# Fitting a minibinder to a CdiI C-terminal domain

How do you cover a surface rich in aromatic rings when charged and polar groups sit right beside them? That was the problem posed by this site on the CdiI C-terminal domain-containing protein from Actinokineospora bangkokensis. Every structure and outcome here was computed rather than measured, and real binding may differ.

Our target was: MSTAHWQPQDYRNSWALALRELLAAEVVDSCLVTSITEPAMSNFISCWPLYRRGEKVHVQEALIFLDVLEVPFDEHRPWLSVRPRRTVSEDGLAISEWVTSVGDVREFARTLGTAEGGEVDDGLREDLRG

Our starting binder was: NSYTREEFIEIYSMQVLFLFYINEPSGYSESEVRRYAEELVALAEGSDDETLRALVRRVLRALEERRQ

Folding the sequences together gives this model.
């Protein structure tokens, strides 16, 4: 269907893929989709971009505006629609971000995979080396 | 349309857990994140869904382990 209204399993699957992407390389951009905001009122997706640079992961809050994307939004690879990391907005204001480690993100990913009441791990069984 | 209570808790618990793992997230105070976790507990304790309650207990355990 569309990205306008995801079910919980859709978020879990998306986050698993996003974290696998983040953990696959030392320099990579990924994102965690946090909400599909009112399709009838707006045409954007809320997310937390994850910018990995070695052992550090910078986390921001952002909107992906669907109607201005040059390539249609790919719900299986949402990070393709994330802008390159910036620390200053178009208005010249500092962009807030959190800085964490790959180790912390890896522990979160492990906890997420074991905290399910469903079959999220079945969807991740193919997570052999990429 | 809106999520059921159980769907909301599933989605929100993932977000709360992530925020705690990345320490003090910009734009949120520690007390607000803690309050959100307490709200998750209250919602889950009102549910007969044992799978959902187990999920929230795992989130709480993870938050306790992450505590600095």
């Amino acid at each position: 269907m569309s990205t306008a209204h995801w079910q919980p399993q859709d978020y879990r699957n998306s986050w698993a893929l996003a974290l696998r992407e983040l953990l696959a390389a030392e320099v990579v951009d990924s994102c965690l989709v946090t909400s599909i905001t009112e399709p009838a009122m707006s045409n954007f997706i809320s997310c937390w971009p994850l910018y990995r640079r070695g052992e550090k992961v910078h986390v921001q809050e952002a909107l992906i505006f669907l109607d201005v994307l040059e390539v249609p939004f790919d719900e299986h690879r949402p990070w393709l629609s994330v802008r390159p990391r910036r620390t200053v907005s178009e208005d010249g204001l500092a962009i807030s971000e959190w800085v964490t480690s790959v180790g912390d993100v890896r522990e979160f990913a492990r906890t997420l995979g074991t905290a399910e009441g469903g079959e999220v791990d079945d969807g991740l069984r193919e997570d052999l080396r990429g | 349309n809106s999520y059921t209570r159980e769907e909301f808790i599933e989605i929100y618990s993932m977000q709360v857990l992530f925020l705690f793992y990345i320490n003090e997230p910009s734009g949120y105070s520690e007390s607000e994140v803690r309050r959100y976790a307490e709200e998750l507990v209250a919602l889950a304790e009102g549910s007969d869904d044992e799978t959902l309650r187990a999920l929230v207990r795992r989130v709480l355990r993870a938050l306790e382990e992450r505590r600095q």

The binder's first helix supplied most of the contacts. I11, M14, Q15 and F18 lay along a target surface that included Y11, W15, W48 and F108, while I22 reached the target's W98. Every change we will discuss was made in the binder.

## 1. Y21F+E24G+P25L

Following Y21F+E24G+P25L, the predicted complex was about as stable as before. On the first helix, F21 kept tyrosine's contacts with target E107 and F108 but lost its hydrogen bond to T111. In the adjoining loop, position 24 stayed clear of the target, and L25 reached target V99. We kept the starting design.

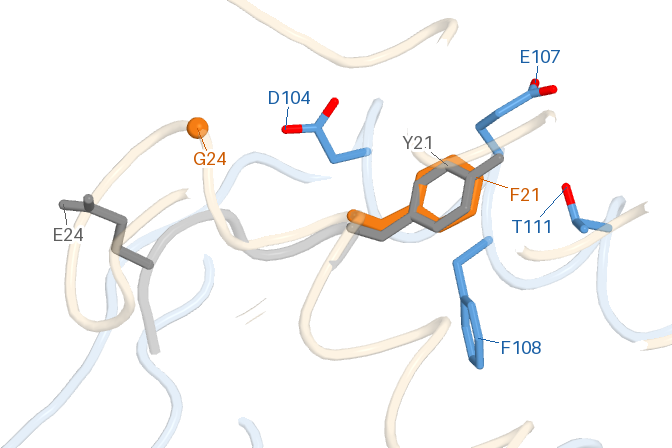
Y21F and E24G near target D104, E107, F108 and T111, with old side chains gray, new ones orange and target residues blue. The close-ups each come from a single predicted structure, whose polar contacts are dashed; the description keeps to bonds found in a majority of the models.

## 2. S26P+R58D

Per the model, S26P+R58D probably left affinity unchanged. Loop residue 26 gave up its contact with target W98, and position 58, on the third helix, no longer grazed target A115. Neither contact seemed essential, and the starting design stayed.

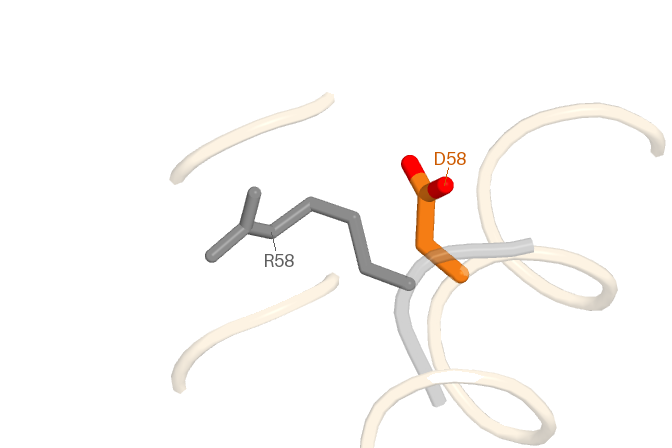
R58D, with the old binder laid onto the new pose and no target residue close enough to draw.

## 3. S26G

By the model's reckoning, S26G made a stronger binder. Glycine also gave up target W98, but the binder shifted and its L55 met target L128. Meanwhile, binder M14 left target L112, and binder R66 lost its salt bridge to target D104. Perhaps glycine's flexible backbone let the helices settle differently. This became the best design so far.

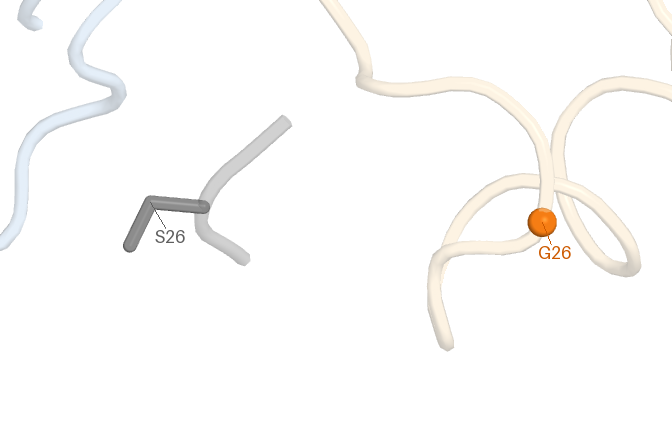
S26G, with the old binder laid onto the new pose and no target residue within drawing range.

## 4. F18M+I22A

We evaluated F18M+I22A, and the prediction was strongly unfavorable. Look at what these first-helix residues had been doing: F18 nestled among target W15, L32, W48, L50 and F108, and I22 covered V59, W98 and T100. The mutant could not be placed reliably. Losing a ring and a branched side chain together plausibly hollowed out the interface, though we cannot divide the blame.

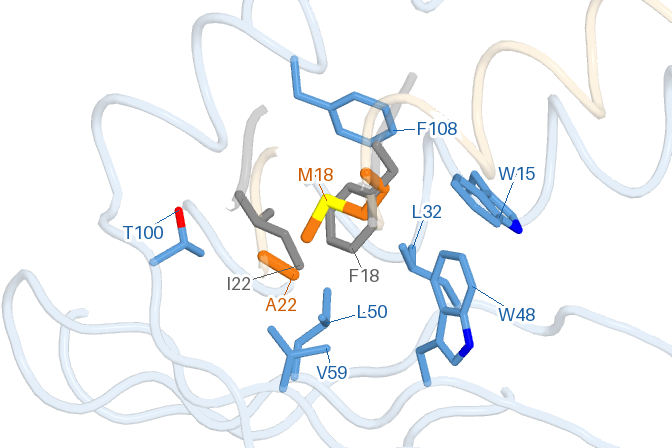
F18M and I22A among target W15, L32, W48, L50, V59, T100 and F108.

## 5. R61W

With R61W, predicted affinity held steady. Neither side chain made lasting contact from this third-helix position, so the large ring apparently had nothing to cover. Elsewhere, binder R66 regained target D104 and binder L55 left target L128. We kept arginine.

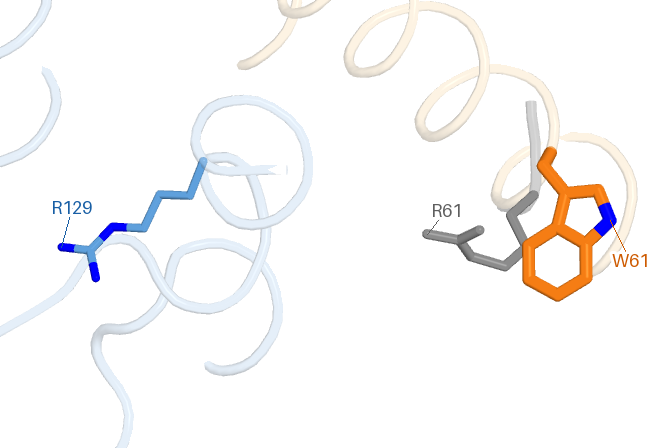
R61W near target R129.

## 6. I11N+L52F+A54W

The computed effect of I11N+L52F+A54W on binding was unfavorable. I11 had rested against target P8 and Y11. On the third helix, A54 had touched target R129, while L52 had no target partner. The new arrangement was uncertain. Polar asparagine may have suited those target rings poorly, but either added aromatic could also have interfered.

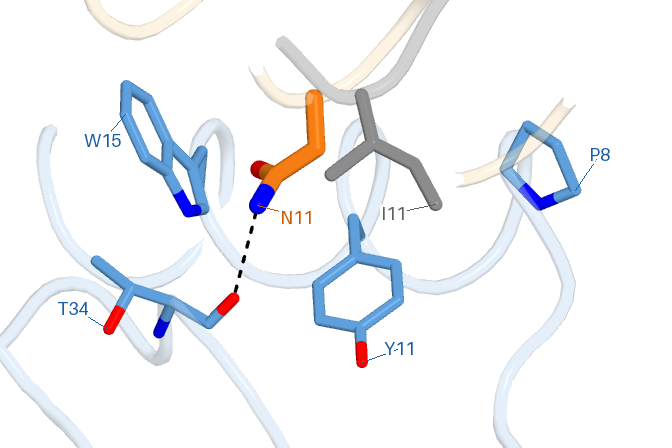
I11N beside target P8, Y11, W15 and T34.

## 7. P25L

Following P25L alone, the modelled complex was less stable. Neither loop residue held on to the target, and binder M14 actually recovered target L112. The contacts did not explain the loss, and proline stayed.

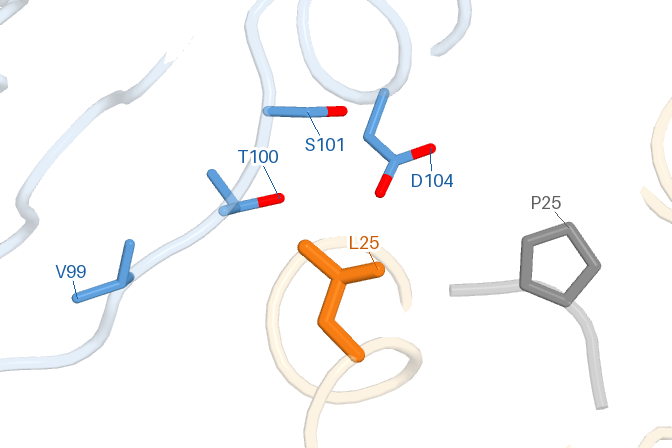
P25L near target V99, T100, S101 and D104, with the old binder laid onto the new pose.

## 8. I11F+A54Q+L55V

Per the model, I11F+A54Q+L55V probably lowered affinity sharply. All three original residues had touched the target: I11 at P8 and Y11, A54 at R129, and L55 at L128. No dependable placement emerged. Phenylalanine kept position 11 hydrophobic, so shape might matter there too, although the third-helix changes could equally have been responsible.

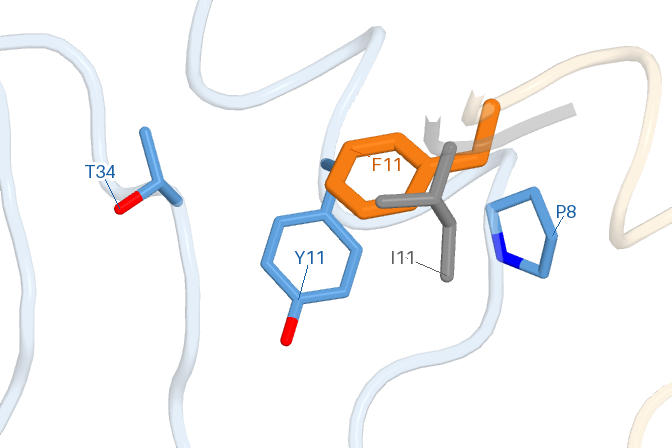
I11F beside target P8, Y11 and T34.

## 9. E7D+N23Y+R58N

By the model's reckoning, E7D+N23Y+R58N bound more weakly than the best design so far. On the first helix, D7 still touched target P8, and Y23 found no partner. R58 had leaned on target D127, whereas N58 only brushed E126 and L128. Removing a positive charge near that acidic stretch may have hurt. Binder L55 also left the target, though M14 and R66 regained earlier contacts.

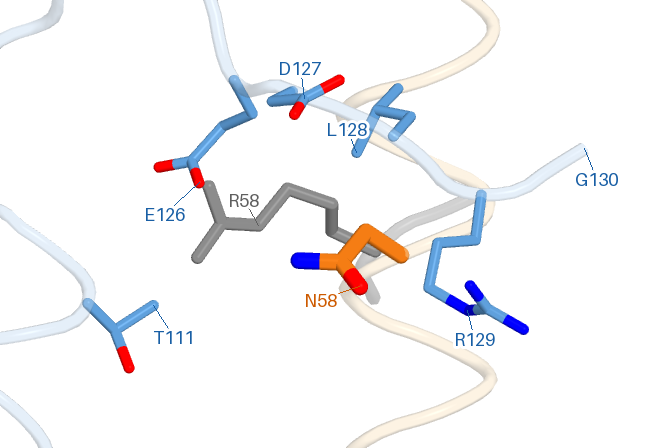
R58N near target T111 and the stretch from E126 to G130.

## 10. Y21F+E24G

For Y21F+E24G, the computed call was neutral. F21 lay against target E107, F108 and now T111, and position 24 remained out of contact. As in the first mutant, the ring seemed able to do the job without its hydroxyl. We still carried only S26G.

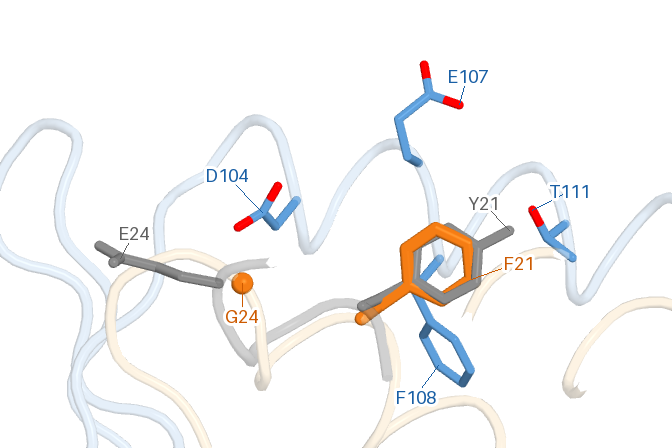
Y21F and E24G near target D104, E107, F108 and T111.

## 11. L19Q+T51V

With L19Q+T51V, predicted affinity fell. From the first helix, L19 had spanned target W48 and W98, but glutamine touched only W48. On the third helix, V51 lost threonine's faint contact with target R129, and L55 left target L128 as the binder moved. An amide was probably a poorer partner for two tryptophans, though that change was not tested alone.

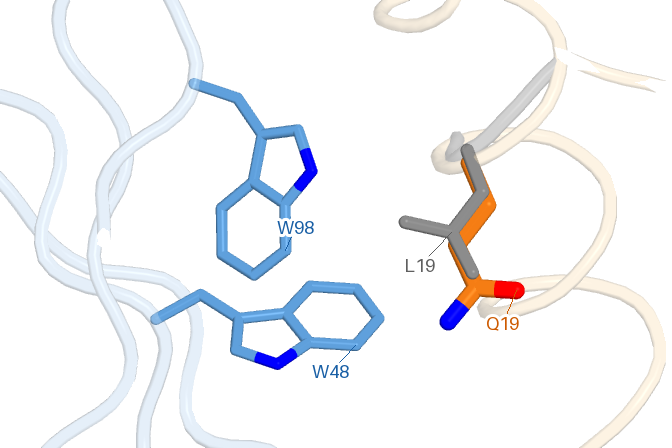
L19Q with target W48 and W98.

## 12. I11G+Q15I+N23L

The predicted effect of I11G+Q15I+N23L was unfavorable, and the mutant's position on the target was unclear. Glycine removed the side chain covering target P8 and Y11 and may have loosened the helix. Q15 had fitted against target W15 and W48 while hydrogen-bonding to the backbone of T34, a bond isoleucine's side chain cannot make. N23 had no lasting contact to lose.

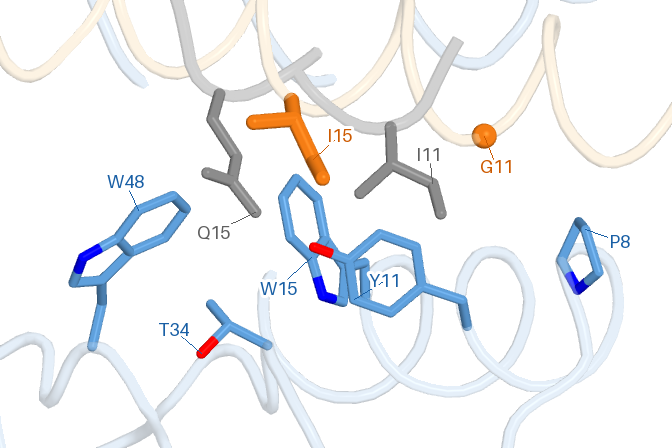
Q15I and I11G among target P8, Y11, W15, T34 and W48.

## 13. Y3F+M14R+R58S

Following Y3F+M14R+R58S, the predicted complex was far less stable, with no trustworthy arrangement. Near the binder's N terminus, Y3 had hydrogen-bonded to target Y11 and the backbone of W6. M14 had lain against target Y11, R12 and W15, and R58 against D127. Putting arginine beside the target's own R12 plausibly caused repulsion, but the lost hydroxyl and the change at 58 remained suspects too.

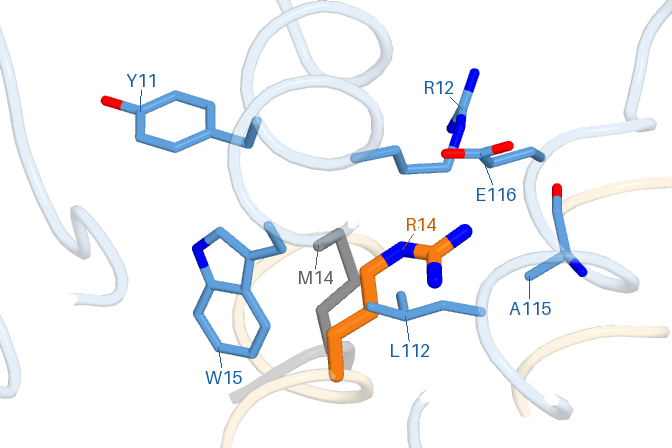
M14R among target Y11, R12, W15, L112, A115 and E116.

## 14. E24G+P25L

Per the model, E24G+P25L probably boosted affinity. G24 only skimmed target D104, and L25 made no lasting contact. The binder shifted, however, bringing its V56 onto target W98 and taking its L55 off target L128.

Recall that P25L alone had done worse, and E24G with Y21F had been neutral. The first mutant had also been neutral, with this pair plus Y21F but without G26. The benefit therefore seemed to depend on context, perhaps through a reshaped loop. Both changes joined S26G in the best design so far.

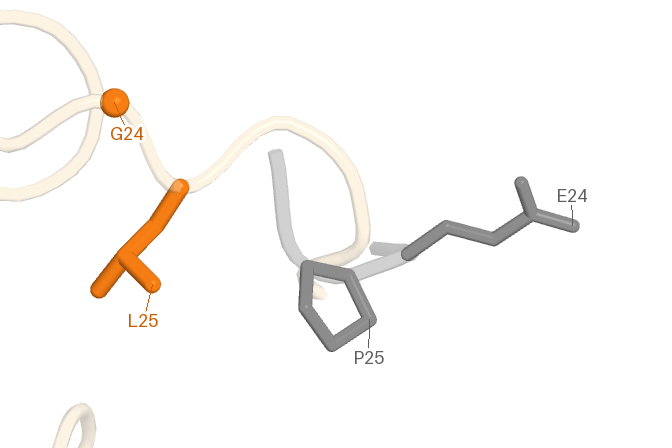
E24G and P25L, with the old binder laid onto the new pose and no target residue near enough to show.

## 15. G26P+A54S+R58D

By the model's reckoning, G26P+A54S+R58D made a weaker binder. P26 gained a contact with target W98, but binder V56 lost that same ring, and binder Y3 left target W6. Positions 54 and 58 were out of contact before and after. Proline may have stiffened the loop unhelpfully, though its effect was not isolated.

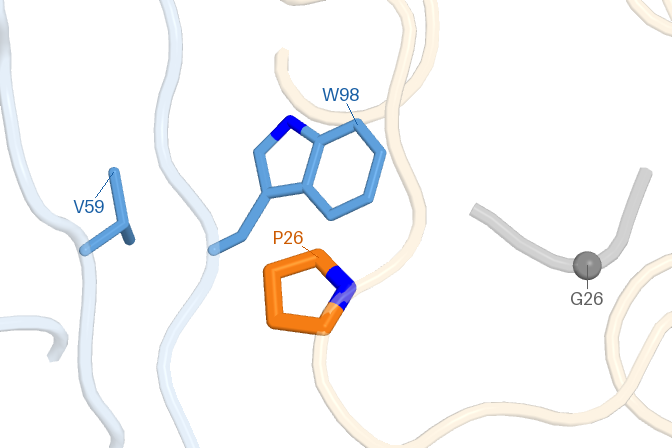
G26P beside target V59 and W98, with the old binder laid onto the new pose.

## 16. Y21F+N23Q

For Y21F+N23Q, the prediction was unfavorable. F21 still touched target E107, F108 and T111, without the hydrogen bond, and Q23 found no partner. The binder moved, its Y3 and V56 losing contacts while its R66 regained target D104. Earlier tolerance of Y21F cast suspicion on N23Q, but the loop had changed since then.

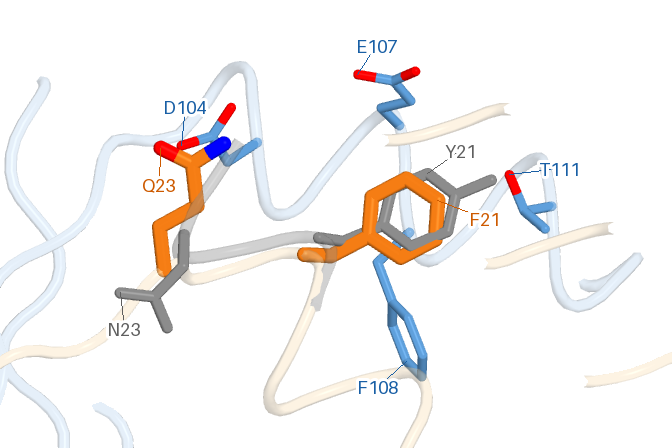
Y21F and N23Q near target D104, E107, F108 and T111.

## 17. R58D

With R58D alone, predicted affinity fell. Arginine had no lasting target contact here, and aspartate merely grazed target A115. Yet the binder shifted, losing its Y3, Q15 and V56 contacts with target W6, T34 and W98, while its R66 regained target D104. This change could thus have accounted for mutant 15's loss. It had been tolerated in mutant 2, so the cost was probably indirect and dependent on context.

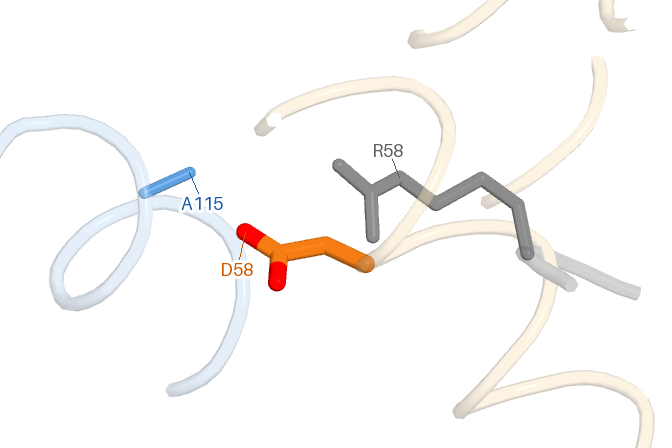
R58D near target A115, with the old binder laid onto the new pose.

## 18. S47R+D49E+L60Q

The computed effect of S47R+D49E+L60Q was strongly favorable. R47, in a loop, stayed off the target. On the third helix, E49, one carbon longer than aspartate, hydrogen-bonded to target S35, and Q60 kept leucine's contact with target W98. The binder shifted, taking its V56 off W98, and its E30 formed a salt bridge with target R12. These new polar contacts may have helped, but no single change could claim the credit. We kept all three.

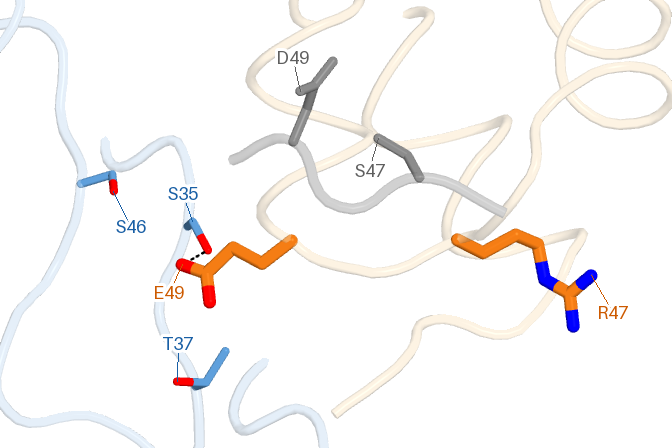
D49E and S47R near target S35, T37 and S46, with the old binder laid onto the new pose.

## What this target wanted

The best design overall carried E24G+P25L+S26G+S47R+D49E+L60Q. It was predicted to bind far better than the start, with a confidently modelled interface.

Its sequence was: NSYTREEFIEIYSMQVLFLFYINGLGGYSESEVRRYAEELVALAEGRDEETLRALVRRVQRALEERRQ

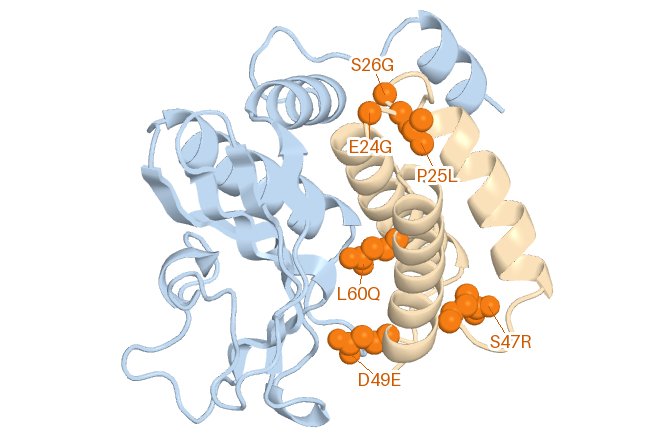
The final complex, with the target pale blue, the binder pale orange and side chains that differ from the start as orange spheres.

So what should you take away? The predictions favored keeping the first helix's nonpolar face: branched I11 against target P8 and Y11, uncharged M14 beside R12 and W15, aromatic F18 among W15, L32, W48 and F108, L19 on W48, and I22 on W98 and T100. Within that face, Q15 supplied an amide for the target's T34 backbone. Position 21 accepted either aromatic ring tried, in the earlier designs at least.

Around this core, the favored design placed complementary polar groups, with binder E30, E49 and R57 meeting target R12, S35 and E61. Binder N23 hydrogen-bonded to target W98, which Q60, L63 and E64 also covered. The predictions also favored glycines at binder positions 24 and 26, flanking L25, apparently for how they let the helices sit.

They argued against shrinking the nonpolar core or making it polar, and against aspartate at 58 in the later design. Most of that evidence came from combined changes, so it spoke more firmly about the binding face as a whole than about any one residue.